Scientist: How does our starting minibinder sit on its target, the F subunit of a bacterial vacuolar H+-transporting two-sector ATPase?

The target is: MKVLVIGHPEAVLGFSLTGVRGQAASTAEEVNQALDDALASKETGIILVTQDVAGLIQPRMDDLKLHSTIPLVVEIPSPAGVSADQPSLGEIVLRAIGIKL

The starting design is: MSEKEERKIAKEKLEKIRKKLRDPRVRAFEELADEFEDNEEDRRELFKEYGLEPYAENNINSLKSAKDEYEEFQKLVAELLKKLD

Predicted starting complex, target first:
């Protein structure tokens, strides 16, 4: 099973030292292109996207995080740490189903 | 839209998400995160060797943080489905 990390060069370098393949991306266009390439590949099973670059395309990231199974798309903390403005998966699902319990 | 219809739609959305969460790729991600945690000290030494020590904590533990969020999400989905029964 292949794992790909998408993020700024610093995150990619750090993951490469640990044996995880990476694709550097710094703009919305680059992140979308990296995602498109990985989604078209039948060999990538897990995509890790750092929160700082995930934020550049947050609507698409939120959809992929909830619905994509092949590949599994996971948003992970960036080297700068967790952003307080990023919604959790719980917050995303509560909005998507539209009910209060 | 009636309350009954709203509950049905919400249940259907949650059941699809629960099916996704049971996919073998989720277990594979959790195992990857466990491997990173188990090898933490060796990875810290590797980062020092390459002059990347300032990034060690965040890069080493990023998968654990995401795994913890995923586990909380799985619990939330299961709880919501139980309440919608």
């Amino acid at each position: 099973m292949k794992v790909l990390v998408i993020g700024h060069p610093e995150a990619v370098l750090g993951f490469s030292l640990t044996g995880v393949r990476g694709q550097a991306a710094s703009t919305a266009e680059e992140v979308n292109q990296a995602l498109d390439d990985a989604l078209a590949s039948k060999e990538t099973g897990i995509i890790l996207v750092t929160q700082d670059v995930a934020g550049l395309i947050q609507p698409r990231m939120d959809d992929l995080k909830l619905h994509s199974t092949i590949p599994l798309v996971v948003e992970i903390p960036s080297p700068a740490g967790v952003s307080a403005d990023q919604p959790s998966l719980g917050e995303i699902v509560l909005r998507a189903i539209g009910i209060k319990l | 839209m009636s309350e009954k219809e709203e509950r049905k739609i919400a249940k259907e959305k949650l059941e699809k998400i629960r099916k996704k969460l049971r996919d073998p790729r989720v277990r594979a991600f959790e195992e990857l995160a466990d491997e990173f945690e188990d090898n933490e000290e060796d990875r810290r030494e590797l980062f020092k060797e390459y002059g990347l020590e300032p990034y060690a904590e965040n890069n080493i533990n990023s998968l654990k943080s995401a795994k913890d969020e995923y586990e909380e999400f799985q619990k939330l989905v299961a709880e919501l489905l139980k309440k919608l029964d």

Colleague: All structures and binding effects here are computed estimates, not measurements. The binder has three helices. Helix 1 lies against target I97 and K65 to S68. Helix 2 covers target strand residues V3, L48, L72 and V74, plus the helix around F15. Helix 3 runs from that same target helix past I76 and P77 to L89 and L94.

Scientist: Could F73→V, in helix 3, weaken the interaction?

Colleague: Unlikely; it is predicted to strengthen it. Phenylalanine touches target L66, L89 and V93, whereas valine reaches only L89. Binder L76 gains target L94, so the smaller side chain may let the helix settle better. This variant becomes the incumbent, the design we build on.

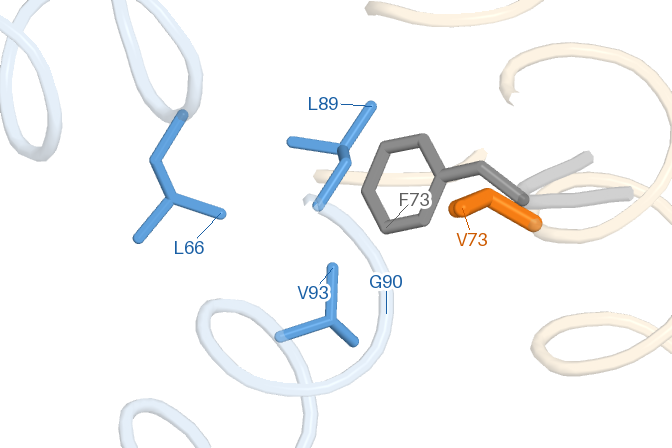
F73→V beside target L66, L89 and V93, with the old side chain gray, the new one orange and target residues blue. Only one of the repeated predictions is pictured each time, with dashes for its possible hydrogen bonds; the description keeps to bonds found in a majority of the models.

Scientist: Do L14→M, F36→L and L52→F, one per helix, strengthen binding?

Colleague: No, predicted binding gets much weaker. Binder positions 14 and 52 keep their partners, but 36 loses target F15 and V20, retaining only T18. The lost ring is a plausible cause, though this trial doesn't isolate it.

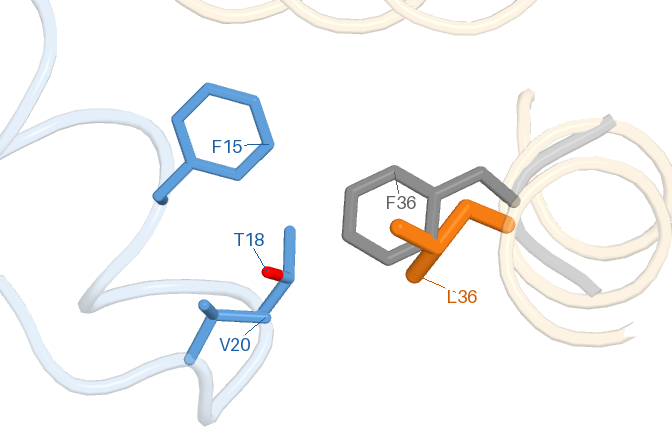
F36→L beside target F15, T18 and V20.

Scientist: Suppose K20→T, F29→L and N58→R were present. Would this be a poorer binder?

Colleague: Yes, a far poorer one in the prediction. Binder residue 20 shifts its backbone hydrogen bond from target K65 to L66, and 58 loses its bond to target P79. Leucine at binder 29 holds target V74 but drops L48, perhaps leaving the strands less well covered.

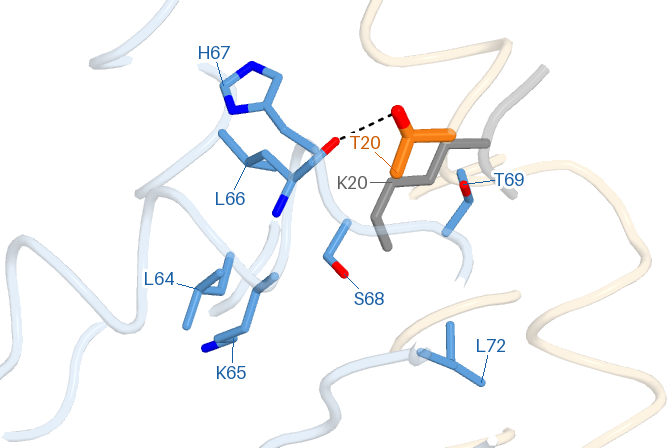
K20→T near target K65, L66, H67 and T69.

Scientist: Give me a call on S62→I with L63→W in helix 3: keep, cut, or indifferent?

Colleague: Cut; modelled binding worsens sharply. The serine nestles against target I76 and hydrogen-bonds to the P77 backbone, while the leucine meets target F15. The variant cannot be placed reliably, so crowding by the larger side chains is only a guess.

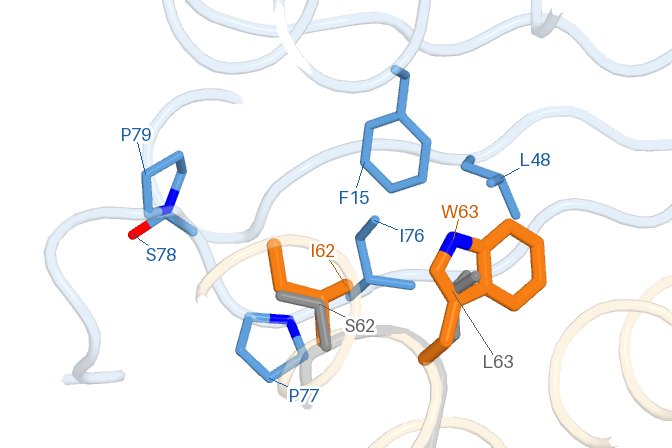
S62→I and L63→W, overlaid on the earlier design's pose, near target F15, L48, I76 and P77.

Scientist: Could Y70→H, further along that helix, weaken the interaction?

Colleague: Unlikely; it is expected to stay similar. Histidine keeps target V74 and L89 while losing L72, suggesting that a smaller ring suffices. The incumbent stays as it is.

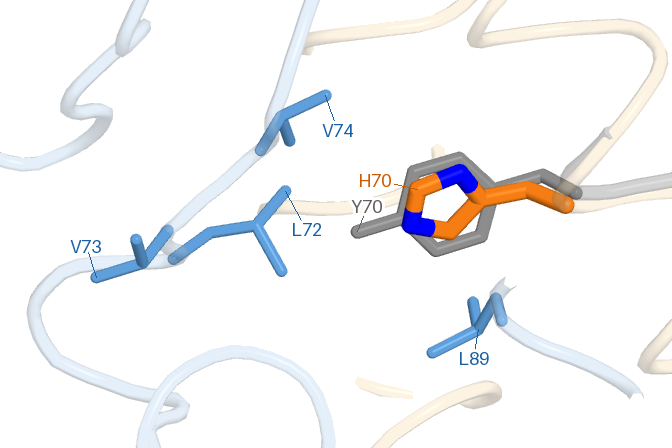
Y70→H beside target L72, V74 and L89.

Scientist: Do F47→Y and E69→L strengthen binding?

Colleague: No, computed binding is far weaker. In the incumbent, F47 of helix 2 rests on target G14, L17 and T18, and E69 of helix 3 hydrogen-bonds to the target's L89 backbone. No dependable arrangement emerges for the variant, and this trial cannot separate the substitutions.

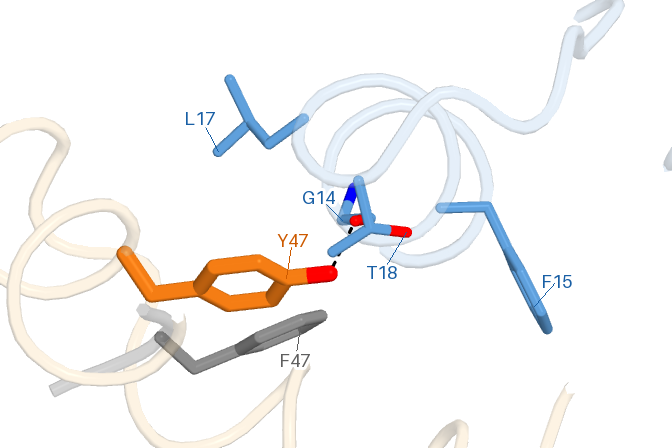
F47→Y near target G14, L17 and T18.

Scientist: Suppose only E69→L were present. Would the binder be poorer?

Colleague: Yes, it is predicted to be much poorer, again without a trustworthy placement. Leucine's side chain cannot accept a hydrogen bond from the target's L89 backbone, so glutamate probably supplies an important anchor.

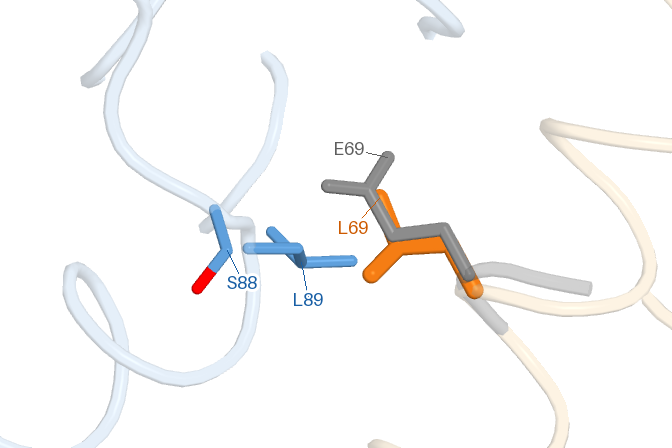
E69→L beside target S88 and L89.

Scientist: Keep, cut, or indifferent on N59→S with I60→V, in helix 3?

Colleague: Keep; predicted binding improves, and both join the incumbent. Serine preserves the hydrogen bond to the target's G14 backbone and the contact with F15, and now also fits snugly against G14. A short side chain may suit the surface over a glycine. Binder residue 60 has no consistent target contact either way, but could contribute indirectly.

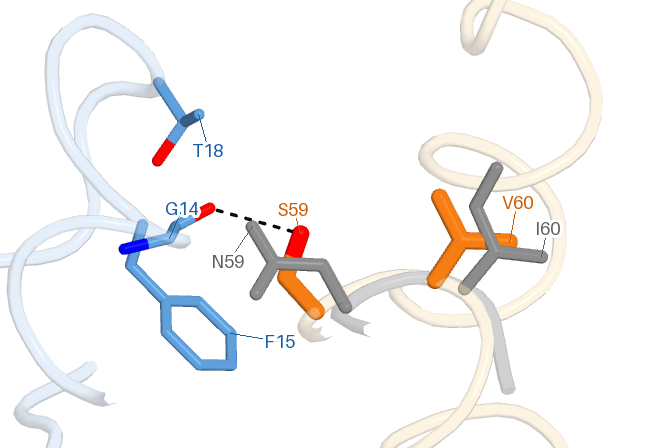
N59→S and I60→V with target G14, F15 and T18.

Scientist: Could F47→Y with L52→F weaken the interaction?

Colleague: Yes, the prediction is weaker binding. Binder residue 47 trades target G14 and S16 for T18, keeping L17, while 52 moves from grazing target L13 to touching L17. Binder S59 loses its hold on target G14, so the added bulk may disturb this patch.

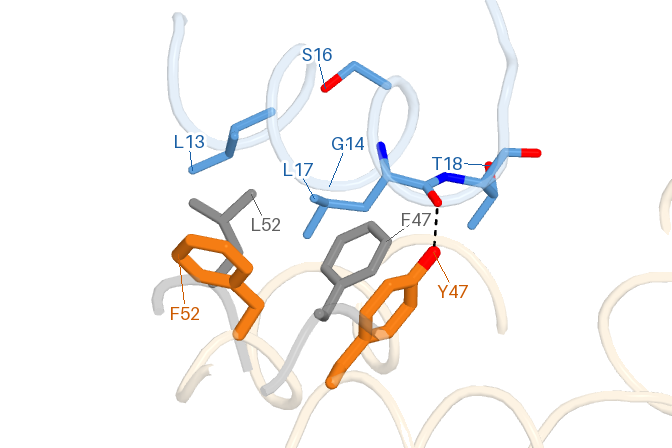
F47→Y and L52→F near target L13, G14, L17 and T18.

Scientist: Do F29→V and E69→K strengthen binding?

Colleague: No, expected binding falls steeply, and the variant's position is uncertain. Valine probably cannot span target L48 and V74 as phenylalanine does. Lysine reverses the charge and, like leucine, cannot accept the hydrogen bond from target L89.

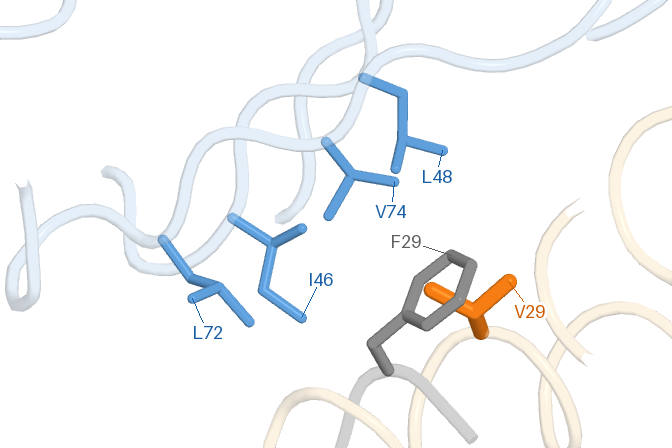
F29→V near target I46, L48, L72 and V74.

Scientist: Suppose we had F47→N, L63→V and L76→E. A poorer binder?

Colleague: Yes, far poorer as modelled. Asparagine exchanges the ring's packing for a hydrogen bond to the target's L17 backbone. Valine retains target F15, but glutamate gives up target G90 and L94. Losing nonpolar contact in separate patches may explain the drop.

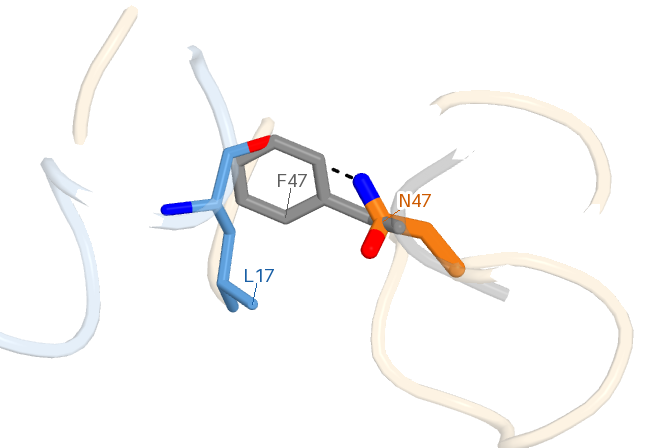
F47→N beside target L17, with the old binder overlaid on the new pose.

Scientist: What's your call on L32→F, in helix 2?

Colleague: Cut; computed binding worsens. The ring keeps target V3 and adds V20, yet binder S59 loses its bond to target G14. A local gain seems to cost fit elsewhere.

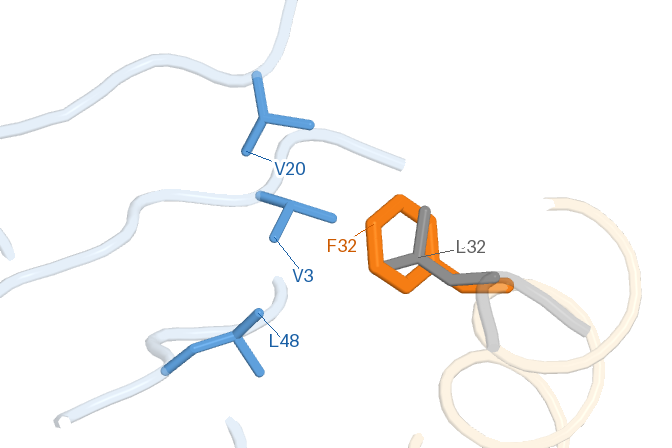
L32→F beside target V3, V20 and L48.

Scientist: Could D23→E, S62→D and L80→I weaken the interaction?

Colleague: Yes, they are predicted to. Binder loop residue 23 still meets target T69, and binder 80 still only brushes target L94, I97 and I99. Aspartate loses serine's bond to target P77 and puts a charge beside nonpolar I76, which may be unfavorable.

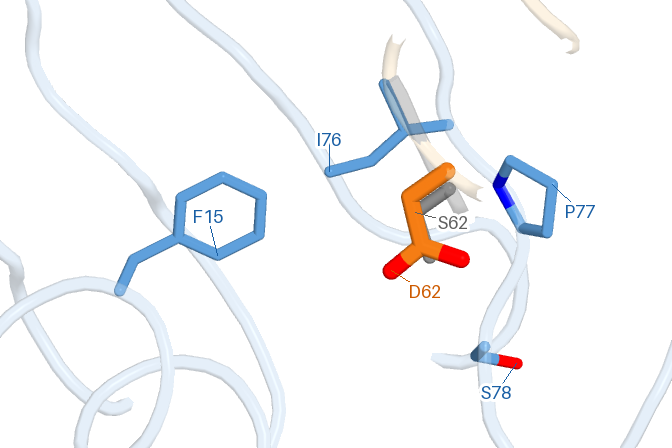
S62→D near target F15, I76 and P77.

Scientist: Do D23→Y and F47→N strengthen binding?

Colleague: No, modelled binding gets much weaker. Tyrosine maintains contact with target T69, but asparagine hardly reaches target L17, which binder L46 and Y50 also release. Both trials containing F47→N fare badly, implicating the missing ring without isolating it.

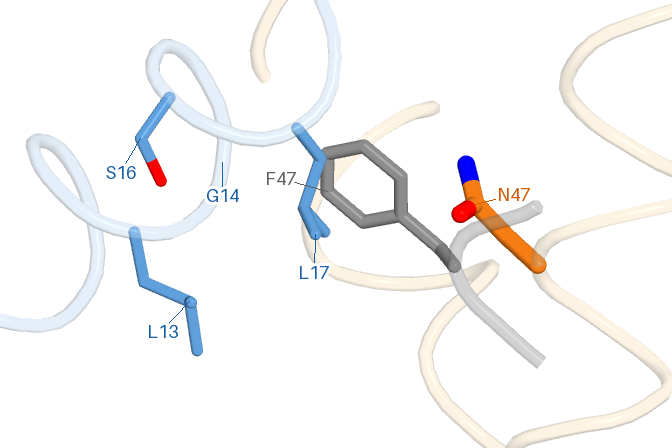
F47→N near target G14, S16 and L17.

Scientist: With K20→R and L80→Q, would the binder be poorer?

Colleague: Yes, much poorer, by prediction. Arginine keeps the bond to the target's K65 backbone and adds one to S68, while glutamine skims only target I97, where leucine also skimmed L94 and I99. Binder S59 loses its bond to target G14, but the contacts don't readily explain so large a drop.

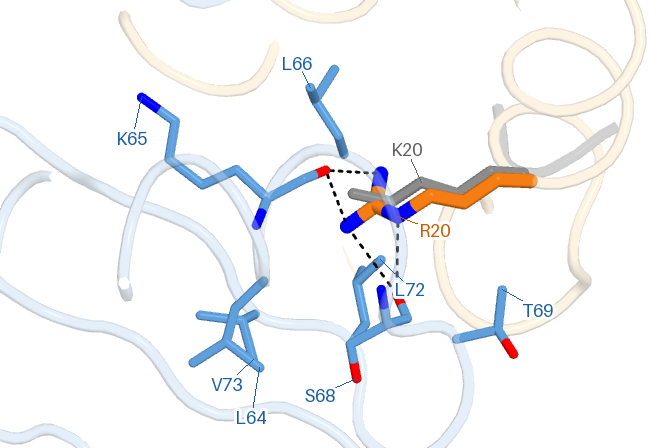
K20→R near target K65, L66, S68 and T69.

Scientist: Keep, cut, or indifferent on F36→Q?

Colleague: Cut; expected binding worsens. Glutamine hydrogen-bonds to the target's T18 backbone but abandons the ring's packing against F15, T18 and V20. A polar bond apparently cannot replace that hydrophobic cover, consistent with the trial containing F36→L.

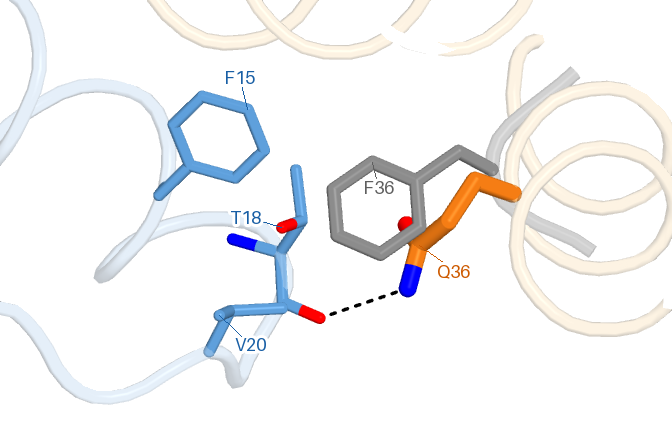
F36→Q beside target F15, T18 and V20.

Scientist: Could A56→V, S62→A and Y70→H, all in helix 3, weaken the interaction?

Colleague: Unlikely; they are predicted to strengthen it, and all enter the incumbent. Binder residue 56 has no lasting target contact before or after. Alanine keeps target I76 but releases P77, histidine adds target L89 to V74, and binder L63 gains target L48. Y70→H alone was neutral in an earlier incumbent, so the credit stays with the group.

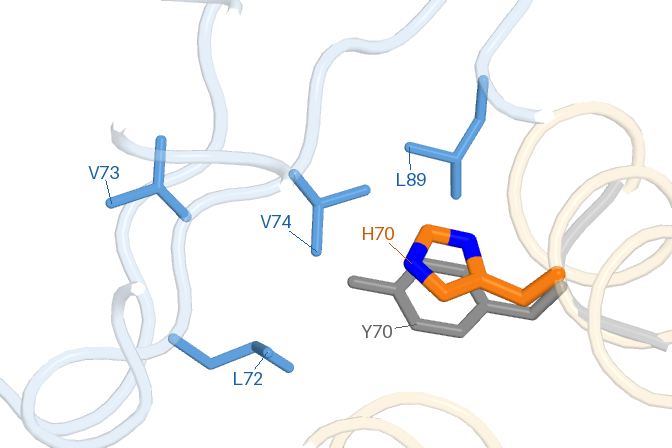
Y70→H with target L72, V74 and L89.

Scientist: Which design is best overall?

Colleague: This incumbent, carrying A56→V, N59→S, I60→V, S62→A, Y70→H and F73→V. It is predicted to bind far better than the start, with a confidently modelled interface.

Its sequence is: MSEKEERKIAKEKLEKIRKKLRDPRVRAFEELADEFEDNEEDRRELFKEYGLEPYVENSVNALKSAKDEHEEVQKLVAELLKKLD

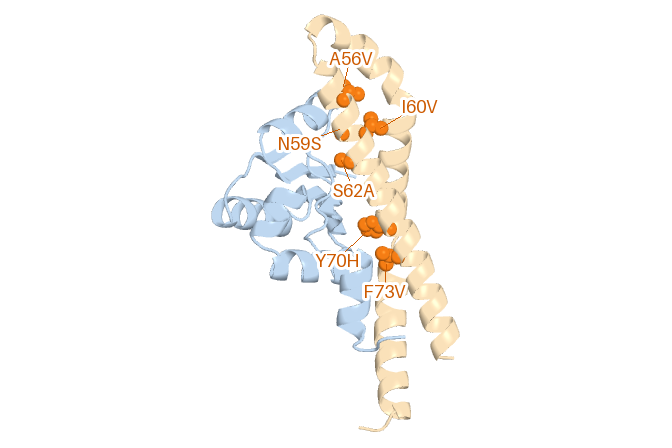
The final complex, with the target pale blue, the binder pale orange and side chains that differ from the start as orange spheres.

Scientist: So what does this target want from a binder?

Colleague: The predictions favor hydrophobic cover with a polar anchor. Single substitutions support binder E69 for bonding to the target's L89 backbone, binder F36 over target F15, T18 and V20, and leucine rather than phenylalanine at binder 32. Combined trials suggest keeping binder F29 on the target's strands, F47 against target L17, and L76 against target G90 and L94.

Along binder helix 3, they favor compact side chains: valine at 73 and, within groups, serine at 59 and alanine at 62. They argue against removing the hydrogen-bond acceptor at binder 69 or the ring at 36 and, more tentatively, against shrinking 29 or 47, enlarging 62 and 63 together, or placing a charge at 62 or 76.